The surface this binder covers is a patch of helices and flanking loops, with aromatic side chains set among charged ones. It belongs to a maleylpyruvate isomerase N-terminal domain-containing protein from a Chloroflexota bacterium, and the binder is a 77-residue minibinder.

Target sequence: MKLKVTLVERFEQSWREWNDALAGPDDADYELPVYRQWRLKDIVGHVFSYVHLDVRHVESYKKRRRLASPRSPSYSYFNRREAARLRDVPREQLCSDLEADYRKLMELLPTLTDDDLKRVFPSQWSNSQYRSTLRGLLREEASHIAIHAGDIRKWREQRKGEHVS

Starting binder: MSEIEDSVFEDDPSPENRKLVEELLKAFYKVKFRLGIDVPPSKEDVEELKRLLKEAKPSKVFRKRVEDVLKEVEKLQ

Computed backbone of the complex, before any changes:
Amino acid sequence: MKLKVTLVERFEQSWREWNDALAGPDDADYELPVYRQWRLKDIVGHVFSYVHLDVRHVESYKKRRRLASPRSPSYSYFNRREAARLRDVPREQLCSDLEADYRKLMELLPTLTDDDLKRVFPSQWSNSQYRSTLRGLLREEASHIAIHAGDIRKWREQRKGEHVS
Amino acid sequence: MSEIEDSVFEDDPSPENRKLVEELLKAFYKVKFRLGIDVPPSKEDVEELKRLLKEAKPSKVFRKRVEDVLKEVEKLQ
Repeated sequence: MKLKVTLVERFEQSWREWNDALAGPDDADYELPVYRQWRLKDIVGHVFSYVHLDVRHVESYKKRRRLASPRSPSYSYFNRREAARLRDVPREQLCSDLEADYRKLMELLPTLTDDDLKRVFPSQWSNSQYRSTLRGLLREEASHIAIHAGDIRKWREQRKGEHVS
Repeated sequence: MSEIEDSVFEDDPSPENRKLVEELLKAFYKVKFRLGIDVPPSKEDVEELKRLLKEAKPSKVFRKRVEDVLKEVEKLQ
């Protein structure tokens, strides 16, 4: 079975889990903290920033056979910069942009061959000594969506137990 | 699992080791993604990651990545 089929299946499952996790919260809930200072909307923005980065990687690869540039130094730097940049973007915009980029990514994935997905690049992070492949980046992102969806579900369950008035 | 994480996984090809490396990767993501948003990972997740690191035979490169993340966790404690 081609590697792209497995990746699409993983993303489709993660996206279902994401939508299920976000089906319950209403508009006011997006201003509530899920982790310390991270509001629900901040988690949406965080996931959006990575799905968008993967779209940029695939598009850059298709155009010039390189991952997107310039690279952020590290995931910590990228996370802080993107959180700051997206902080005041309305949650409706974040949700809409995430869905658009997710759908774009699902259009792009079937166009990639196994050789495309296995090609080795310098890390997506300029300070990292590791290597990146599109398969590795995309597999990680599908897991990233699923893990944050699970965190949101856990947060929702904790709120039910607290009976806030 | 090497086909999903092939750029960083050079391992014993046995089905048992492939499964262990997949579980190691999952445990790694749970810890790494918490650090990425400045949330301390749970003690349970850290111990599971350490246990799997001992049991699995990942590539040399991926072992180093896991060890680096565990060092970051220790700095927070």

Every structure and outcome here is computed, and none has been confirmed at the bench. Each mutant is compared with the parent sequence, the best design so far. Changed residues are always the binder's, and the residues they touch are the target's.

Does a mutant with E to T at position 22 and V to L at position 39 hold the target more tightly? E22 only grazes the target's R139, while V39, in a loop, rests on Y35. Seemingly not; its predicted grip loosens. L39 reaches R36 as well as Y35, but T22 touches nothing consistently, and the binder's D38 loses its hydrogen bond to the target's R36. Those losses may outweigh the added contact.

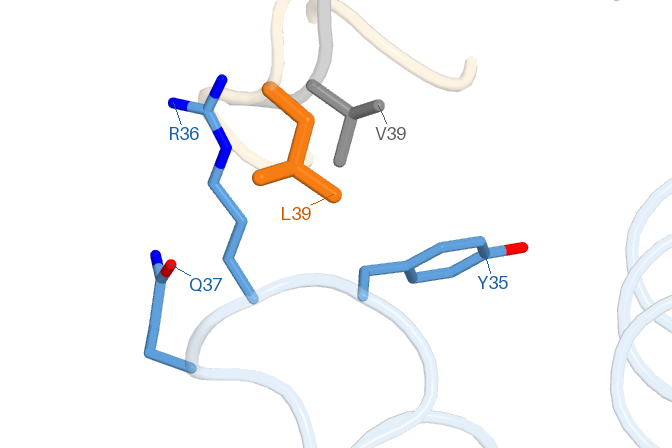
V to L at position 39 near Y35, R36 and Q37, with the old side chain gray, the new one orange and the target's residues blue. These views use one predicted model apiece and draw its polar contacts as dashes; the text follows the consensus of the predictions, so the two can differ.

Is binding diminished by E to V at position 3 and Y to F at position 29? E3 brushes the target's L3 and R135, and Y29, on the first helix, lies against E140 and S143. No, predicted binding is about the same, and the parent sequence stays. V3 skims R131 and F29 keeps both of tyrosine's partners, suggesting that the hydroxyl adds little.

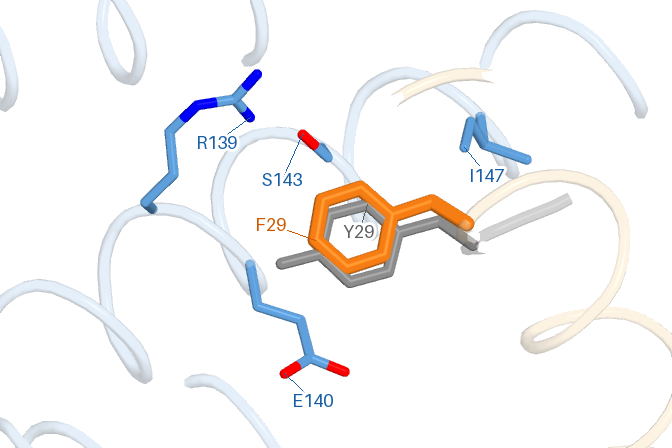
Y to F at position 29, with the target's R139, E140, S143 and I147.

Do R to A at position 34 and R to F at position 65 tighten or loosen the modelled complex? R34 forms a salt bridge with the target's D151, and R65, on the third helix, leans on Y130. They loosen it drastically, leaving no reliable placement for the binder. Alanine cannot pair with D151, which is a plausible cause, though either change could be responsible.

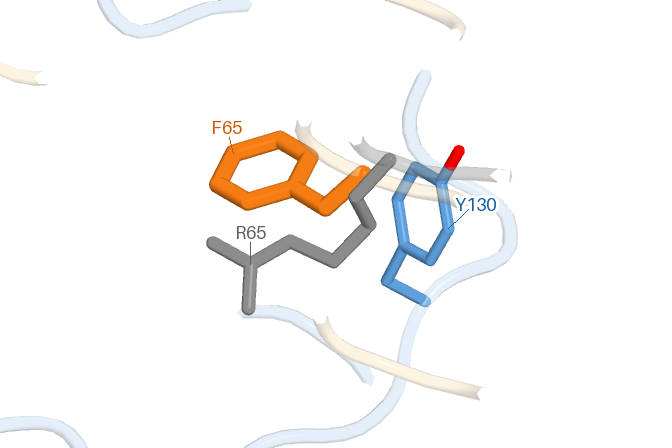
R to F at position 65, with the target's Y130.

Could we order K to L at position 32 and E to L at position 72 without losing binding? Both old residues touch the target's Y75, E72 through a hydrogen bond, and K32 also pairs with E140. Yes, predicted binding holds roughly steady, though neither change is kept. L32 still meets Y75, but the salt bridge goes, L72 has no stable partner, and the binder shifts. These polar links appear dispensable here.

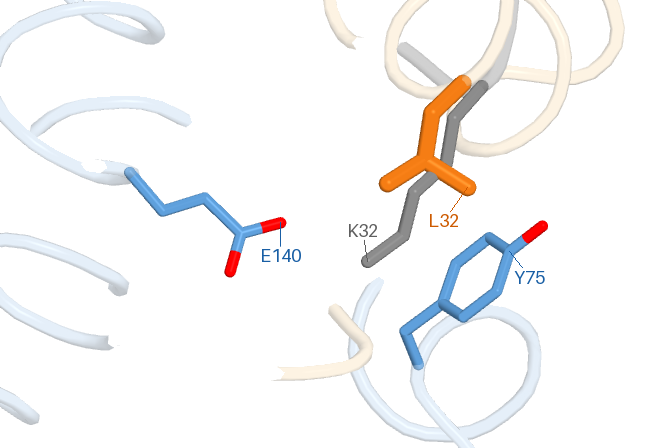
K to L at position 32, with the target's Y75 and E140.

How does binding shift, if at all, with L to A at position 25 and Y to L at position 29? L25 makes no lasting contact, while Y29 covers the target's E140 and S143. The prediction shifts upward, and this mutant becomes the parent sequence. A25 stays clear of the target, L29 touches only E140, and the binder's M1 joins it there. Smaller side chains may let the helix settle better, but the contacts offer no clear explanation.

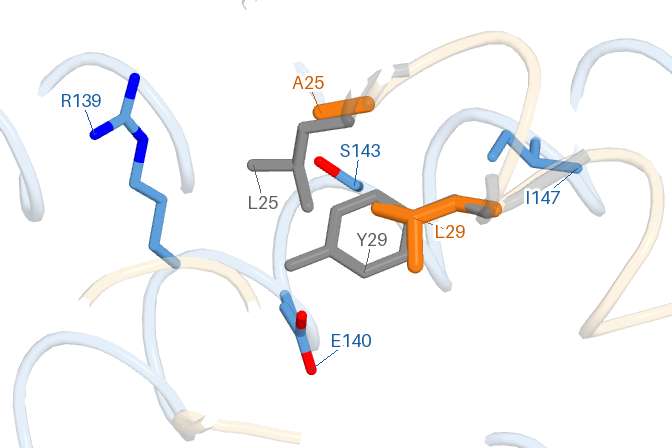
Y to L at position 29 and L to A at position 25, with the target's R139, E140, S143 and I147.

Is the grip tighter with I to T at position 4 and K to F at position 26? In the parent sequence, I4 just reaches the target's E140, and K26 has no regular partner. Seemingly yes; the predicted grip strengthens, and both changes carry forward. F26 lies on S143 and I147, giving that hydrophobic isoleucine a ring to pack against. T4 settles against V120, R131 and S132, while the binder's E5 trades its salt bridge with R139 for a backbone hydrogen bond with R131. Either new patch could account for the gain.

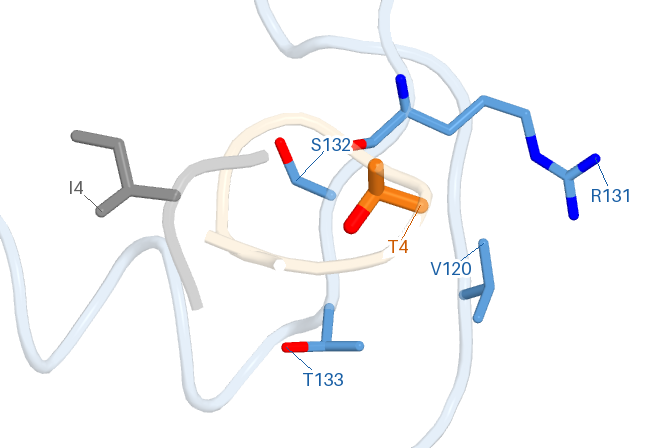
I to T at position 4, with the old binder laid onto the new pose beside the target's V120, R131, S132 and T133.

Does binding diminish with F to T at position 26, G to H at position 36 and V to W at position 39? F26 covers the target's S143 and I147, the backbone of G36 hydrogen-bonds to N79, and V39 touches Y35 and R36. Yes, it is predicted to diminish. H36 keeps the bond and adds Y75, and W39 spreads across V34, Y35, W38, I43 and D151, but T26 loses touch. Extra bulk at the end of the helix may be poor compensation for the missing ring.

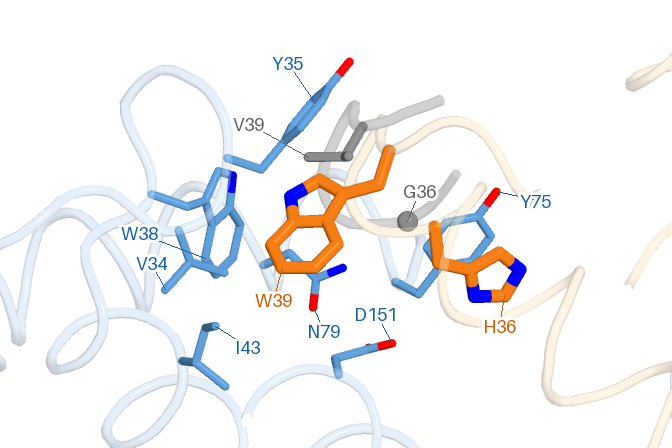
V to W at position 39 and G to H at position 36, with target residues including Y35, W38, Y75 and N79.

Is the modelled complex tighter or looser with F to Y at position 33 and I to W at position 37? F33 sits against the target's E140, H144 and I147, while I37 contacts Y35 and W38 and hydrogen-bonds to W38 through its backbone. It is much looser. Y33 lets go of E140. W37 reaches I43, H46 and H148 and hydrogen-bonds to H46, but forfeits the backbone bond. Both sites may be too snug for larger, more polar side chains.

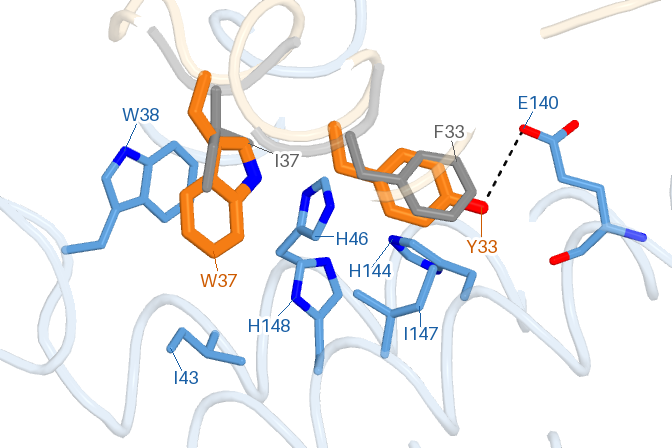
I to W at position 37 and F to Y at position 33, with target residues including W38, H46, H144 and I147.

Can we order F to S at position 26 and L to M at position 29 and expect binding to survive? F26 rests on the target's S143 and I147, and L29 on E140. No, predicted binding drops steeply. M29 extends to S143 as well, but S26 hardly reaches I147. Exposing that hydrophobic surface probably costs something, although methionine may share the blame.

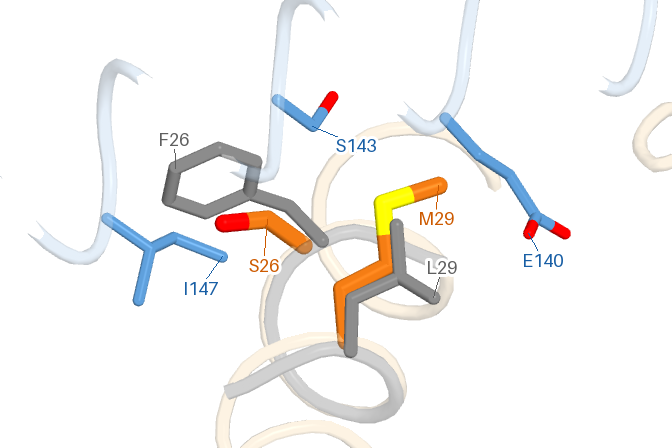
L to M at position 29 and F to S at position 26, with the target's E140, S143 and I147.

Which way, if any, does binding move with K to W at position 30 and G to L at position 36? K30 lies along the target's I147, near the similarly charged K154, and G36 bonds to N79 through its backbone. The prediction moves sharply downward, and no trustworthy complex emerges. There are no new contacts to read, but crowding is plausible, particularly where glycine allows a close backbone approach.

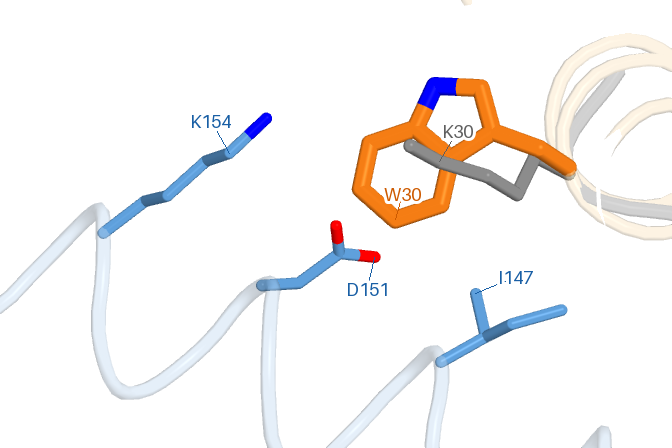
K to W at position 30, with the target's I147, D151 and K154.

Does the binder hold on more firmly with T to D at position 4, R to A at position 34 and G to A at position 36? T4 nestles against the target's V120, R131 and S132, R34 touches Y35 and pairs with D151, and G36 bonds to N79. Seemingly not; the modelled hold weakens. A36 keeps its bond and adds Y75, but A34 touches nothing steadily and D4 merely grazes T133. The binder shifts, and its E5 loses the backbone bond to R131. Giving up two separate anchors is the likely cost.

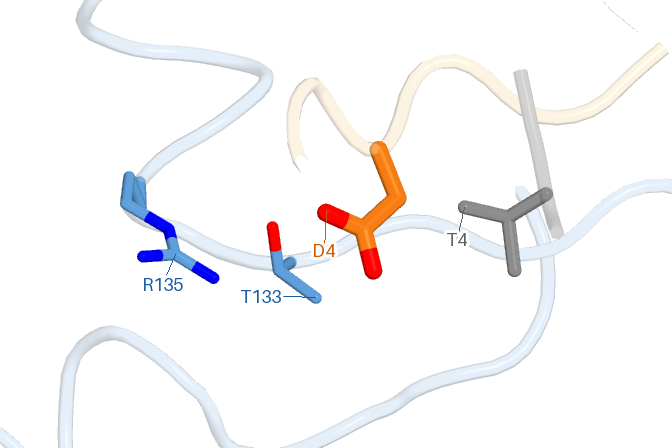
T to D at position 4, with the old binder laid onto the new pose beside the target's T133 and R135.

Is binding reduced by I to V at position 37 and V to S at position 61? I37 meets the target's Y35 and W38, while V61 is at the fringe of Y130. Yes, the prediction is for reduced binding. V37 keeps its partners and adds H46, and S61 remains marginal. The binder shifts, however, and its N-terminal loop loses contacts with the target's R131 and G136, which may matter more than anything local.

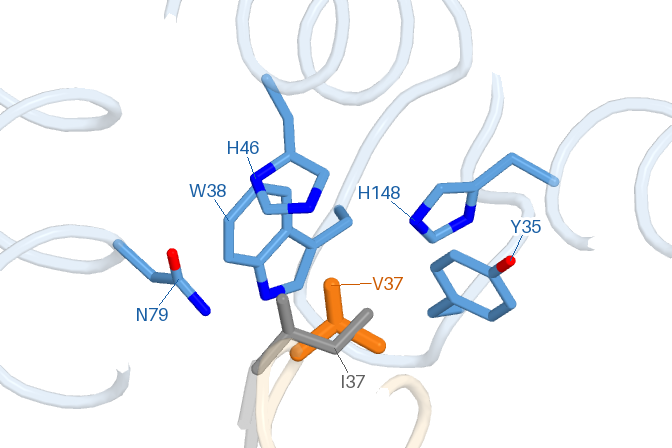
I to V at position 37, with target residues including Y35, W38 and H46.

Do K to V at position 30 and V to M at position 61 tighten or loosen the predicted complex? K30 lies on the target's I147 near K154, and V61 has only glancing contact with Y130. They loosen it. V30 keeps I147 while removing a likely charge repulsion, and M61 packs properly against Y130. These apparent gains don't explain the result, but the N-terminal loop again loses contacts with the target's R131 and G136.

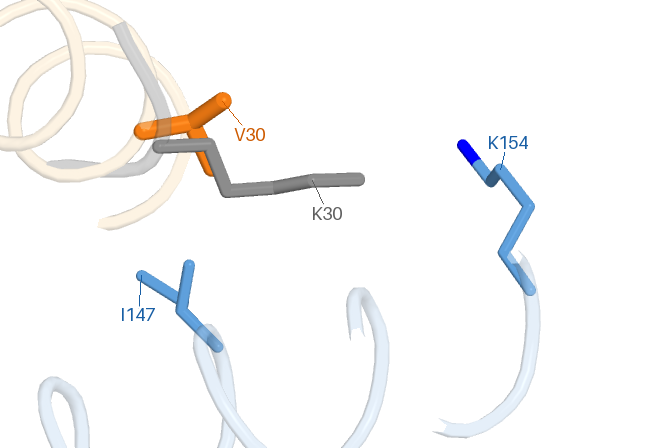
K to V at position 30, with the target's I147 and K154.

Could we safely order F to Y at both positions 26 and 33? The two rings share the target's I147, with F26 also on S143 and F33 on E140 and H144. No, binding is expected to drop. Y26 keeps its contacts, and Y33 swaps packing against E140 for a hydrogen bond to its backbone. The mutant adds just two hydroxyls, so the cost of burying one or both may exceed what that bond returns.

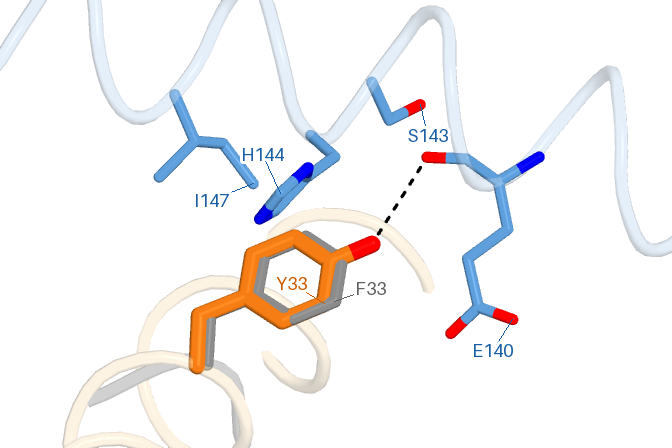
F to Y at position 33, with the target's E140, S143, H144 and I147.

How does binding respond to V to S at position 21, K to R at position 30 and I to L at position 37? V21 has no consistent target contact, K30 rests on I147, and I37 on Y35 and W38. The prediction hardly moves, so the parent sequence stands. S21 stays out of contact, R30 adds a salt bridge with D151, and L37 adds H46 while keeping the backbone bond to W38. The conservative changes seem to fit, though their extra contacts bring no net gain in this mutant.

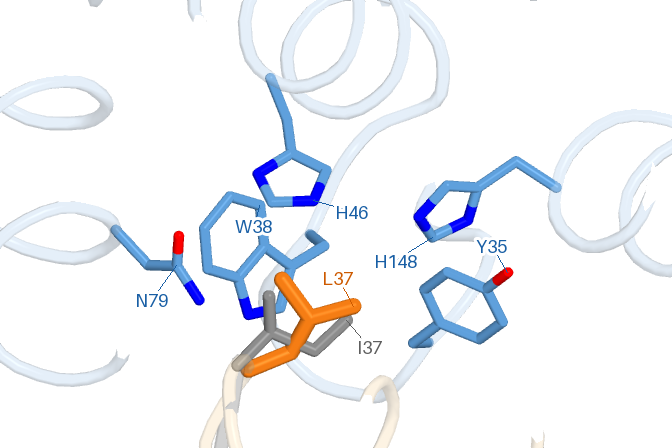
I to L at position 37, with target residues including Y35, W38 and H46.

Does a mutant with E to D at position 5 and F to S at position 26 grip more tightly? E5 touches the target's Y130, bonds backbone to backbone with R131 and sits near the acidic E140, while F26 covers S143 and I147. Seemingly not; the computed grip slackens. D5 retains only the unfavorable nearness to E140, and S26 makes no lasting contact. All three mutants with a small polar residue at 26 fare worse, which points toward the ring without isolating it.

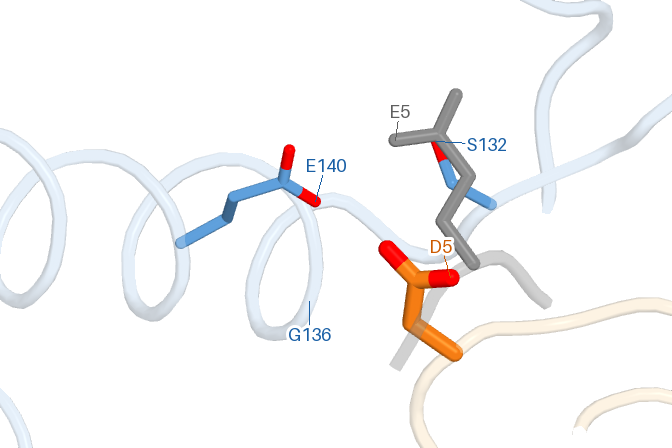
E to D at position 5, with the old binder laid onto the new pose beside the target's S132, G136 and E140.

Is binding diminished by E to R at position 22, K to F at position 30 and F to Y at position 33? E22 now forms salt bridges with the target's R10 and R139, K30 lies on I147, and F33 meets E140, H144 and I147. Yes, predicted binding is greatly diminished. R22 loses both bridges, F30 stays on I147, and Y33 again bonds to the backbone of E140. Reversing a charge beside two arginines probably hurts, and tyrosine at 33 once more accompanies a decline.

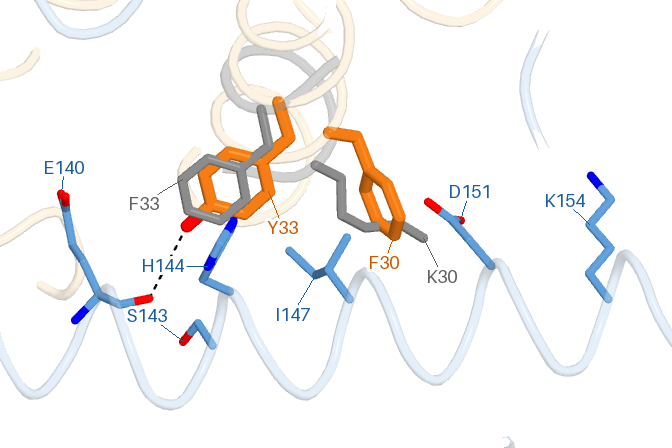
F to Y at position 33 and K to F at position 30, with target residues including E140, H144, I147 and K154.

In the model, do S to V at position 2, I to L at position 37 and D to E at position 68 tighten or loosen the complex? S2 has no settled partner, I37 sits on the target's Y35 and W38, and D68 scarcely reaches Y130. They tighten it, and this mutant becomes the parent sequence. V2 packs against R131, L37 adds H46, and the longer E68 hydrogen-bonds to Y130. The earlier mutant with L37 was neutral, so the other two changes may contribute, though none is tested alone.

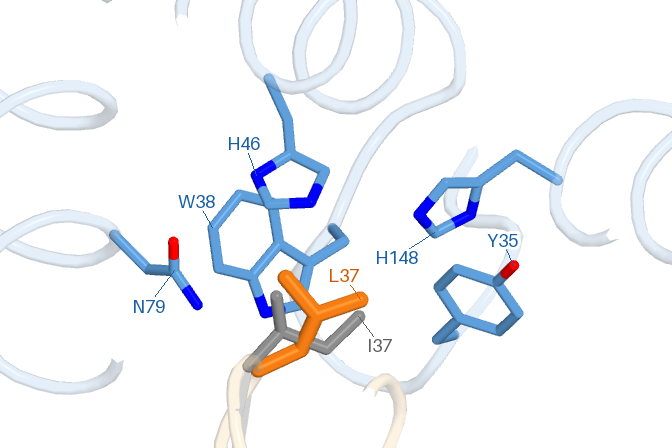
I to L at position 37, with target residues including Y35, W38 and H46.

That mutant is the best design overall, with a confidently modelled interface and far better predicted binding than the start. It carries V2, T4, A25, F26, L29, L37 and E68.

Final binder: MVETEDSVFEDDPSPENRKLVEELAFAFLKVKFRLGLDVPPSKEDVEELKRLLKEAKPSKVFRKRVEEVLKEVEKLQ

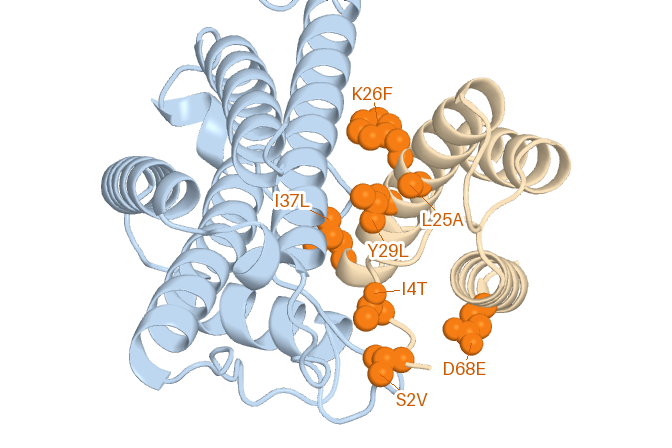
The whole final complex, with the target pale blue, the binder pale orange and the side chains that differ from the start as orange spheres.

What this target wants, as far as the predictions go, is a snug hydrophobic face on the binder's first helix. They favor phenylalanines at 26 and 33 around the target's I147, leucine at 29 against E140, and leucine or isoleucine at 37 against Y35 and W38. Glycine at 36 lets the backbone approach the target's N79, arginine at 34 pairs with D151, and lysine or arginine suits 30. At the edges, they favor V2, T4 and E5 holding the binder's N-terminal loop along the target's R131, an acidic residue at 22 near R139, and glutamate at 68 reaching Y130.

The predictions discourage small polar residues at 26, tyrosine at 33, hydrophobic replacements at 30, loss of the arginine at 34, and added bulk at 36 or 39, as well as tryptophan at 37. Each of these appears only alongside other changes, so the repeated patterns deserve the most weight. Several mutants gain contacts yet are predicted to bind worse, so a new contact is best judged together with what it displaces.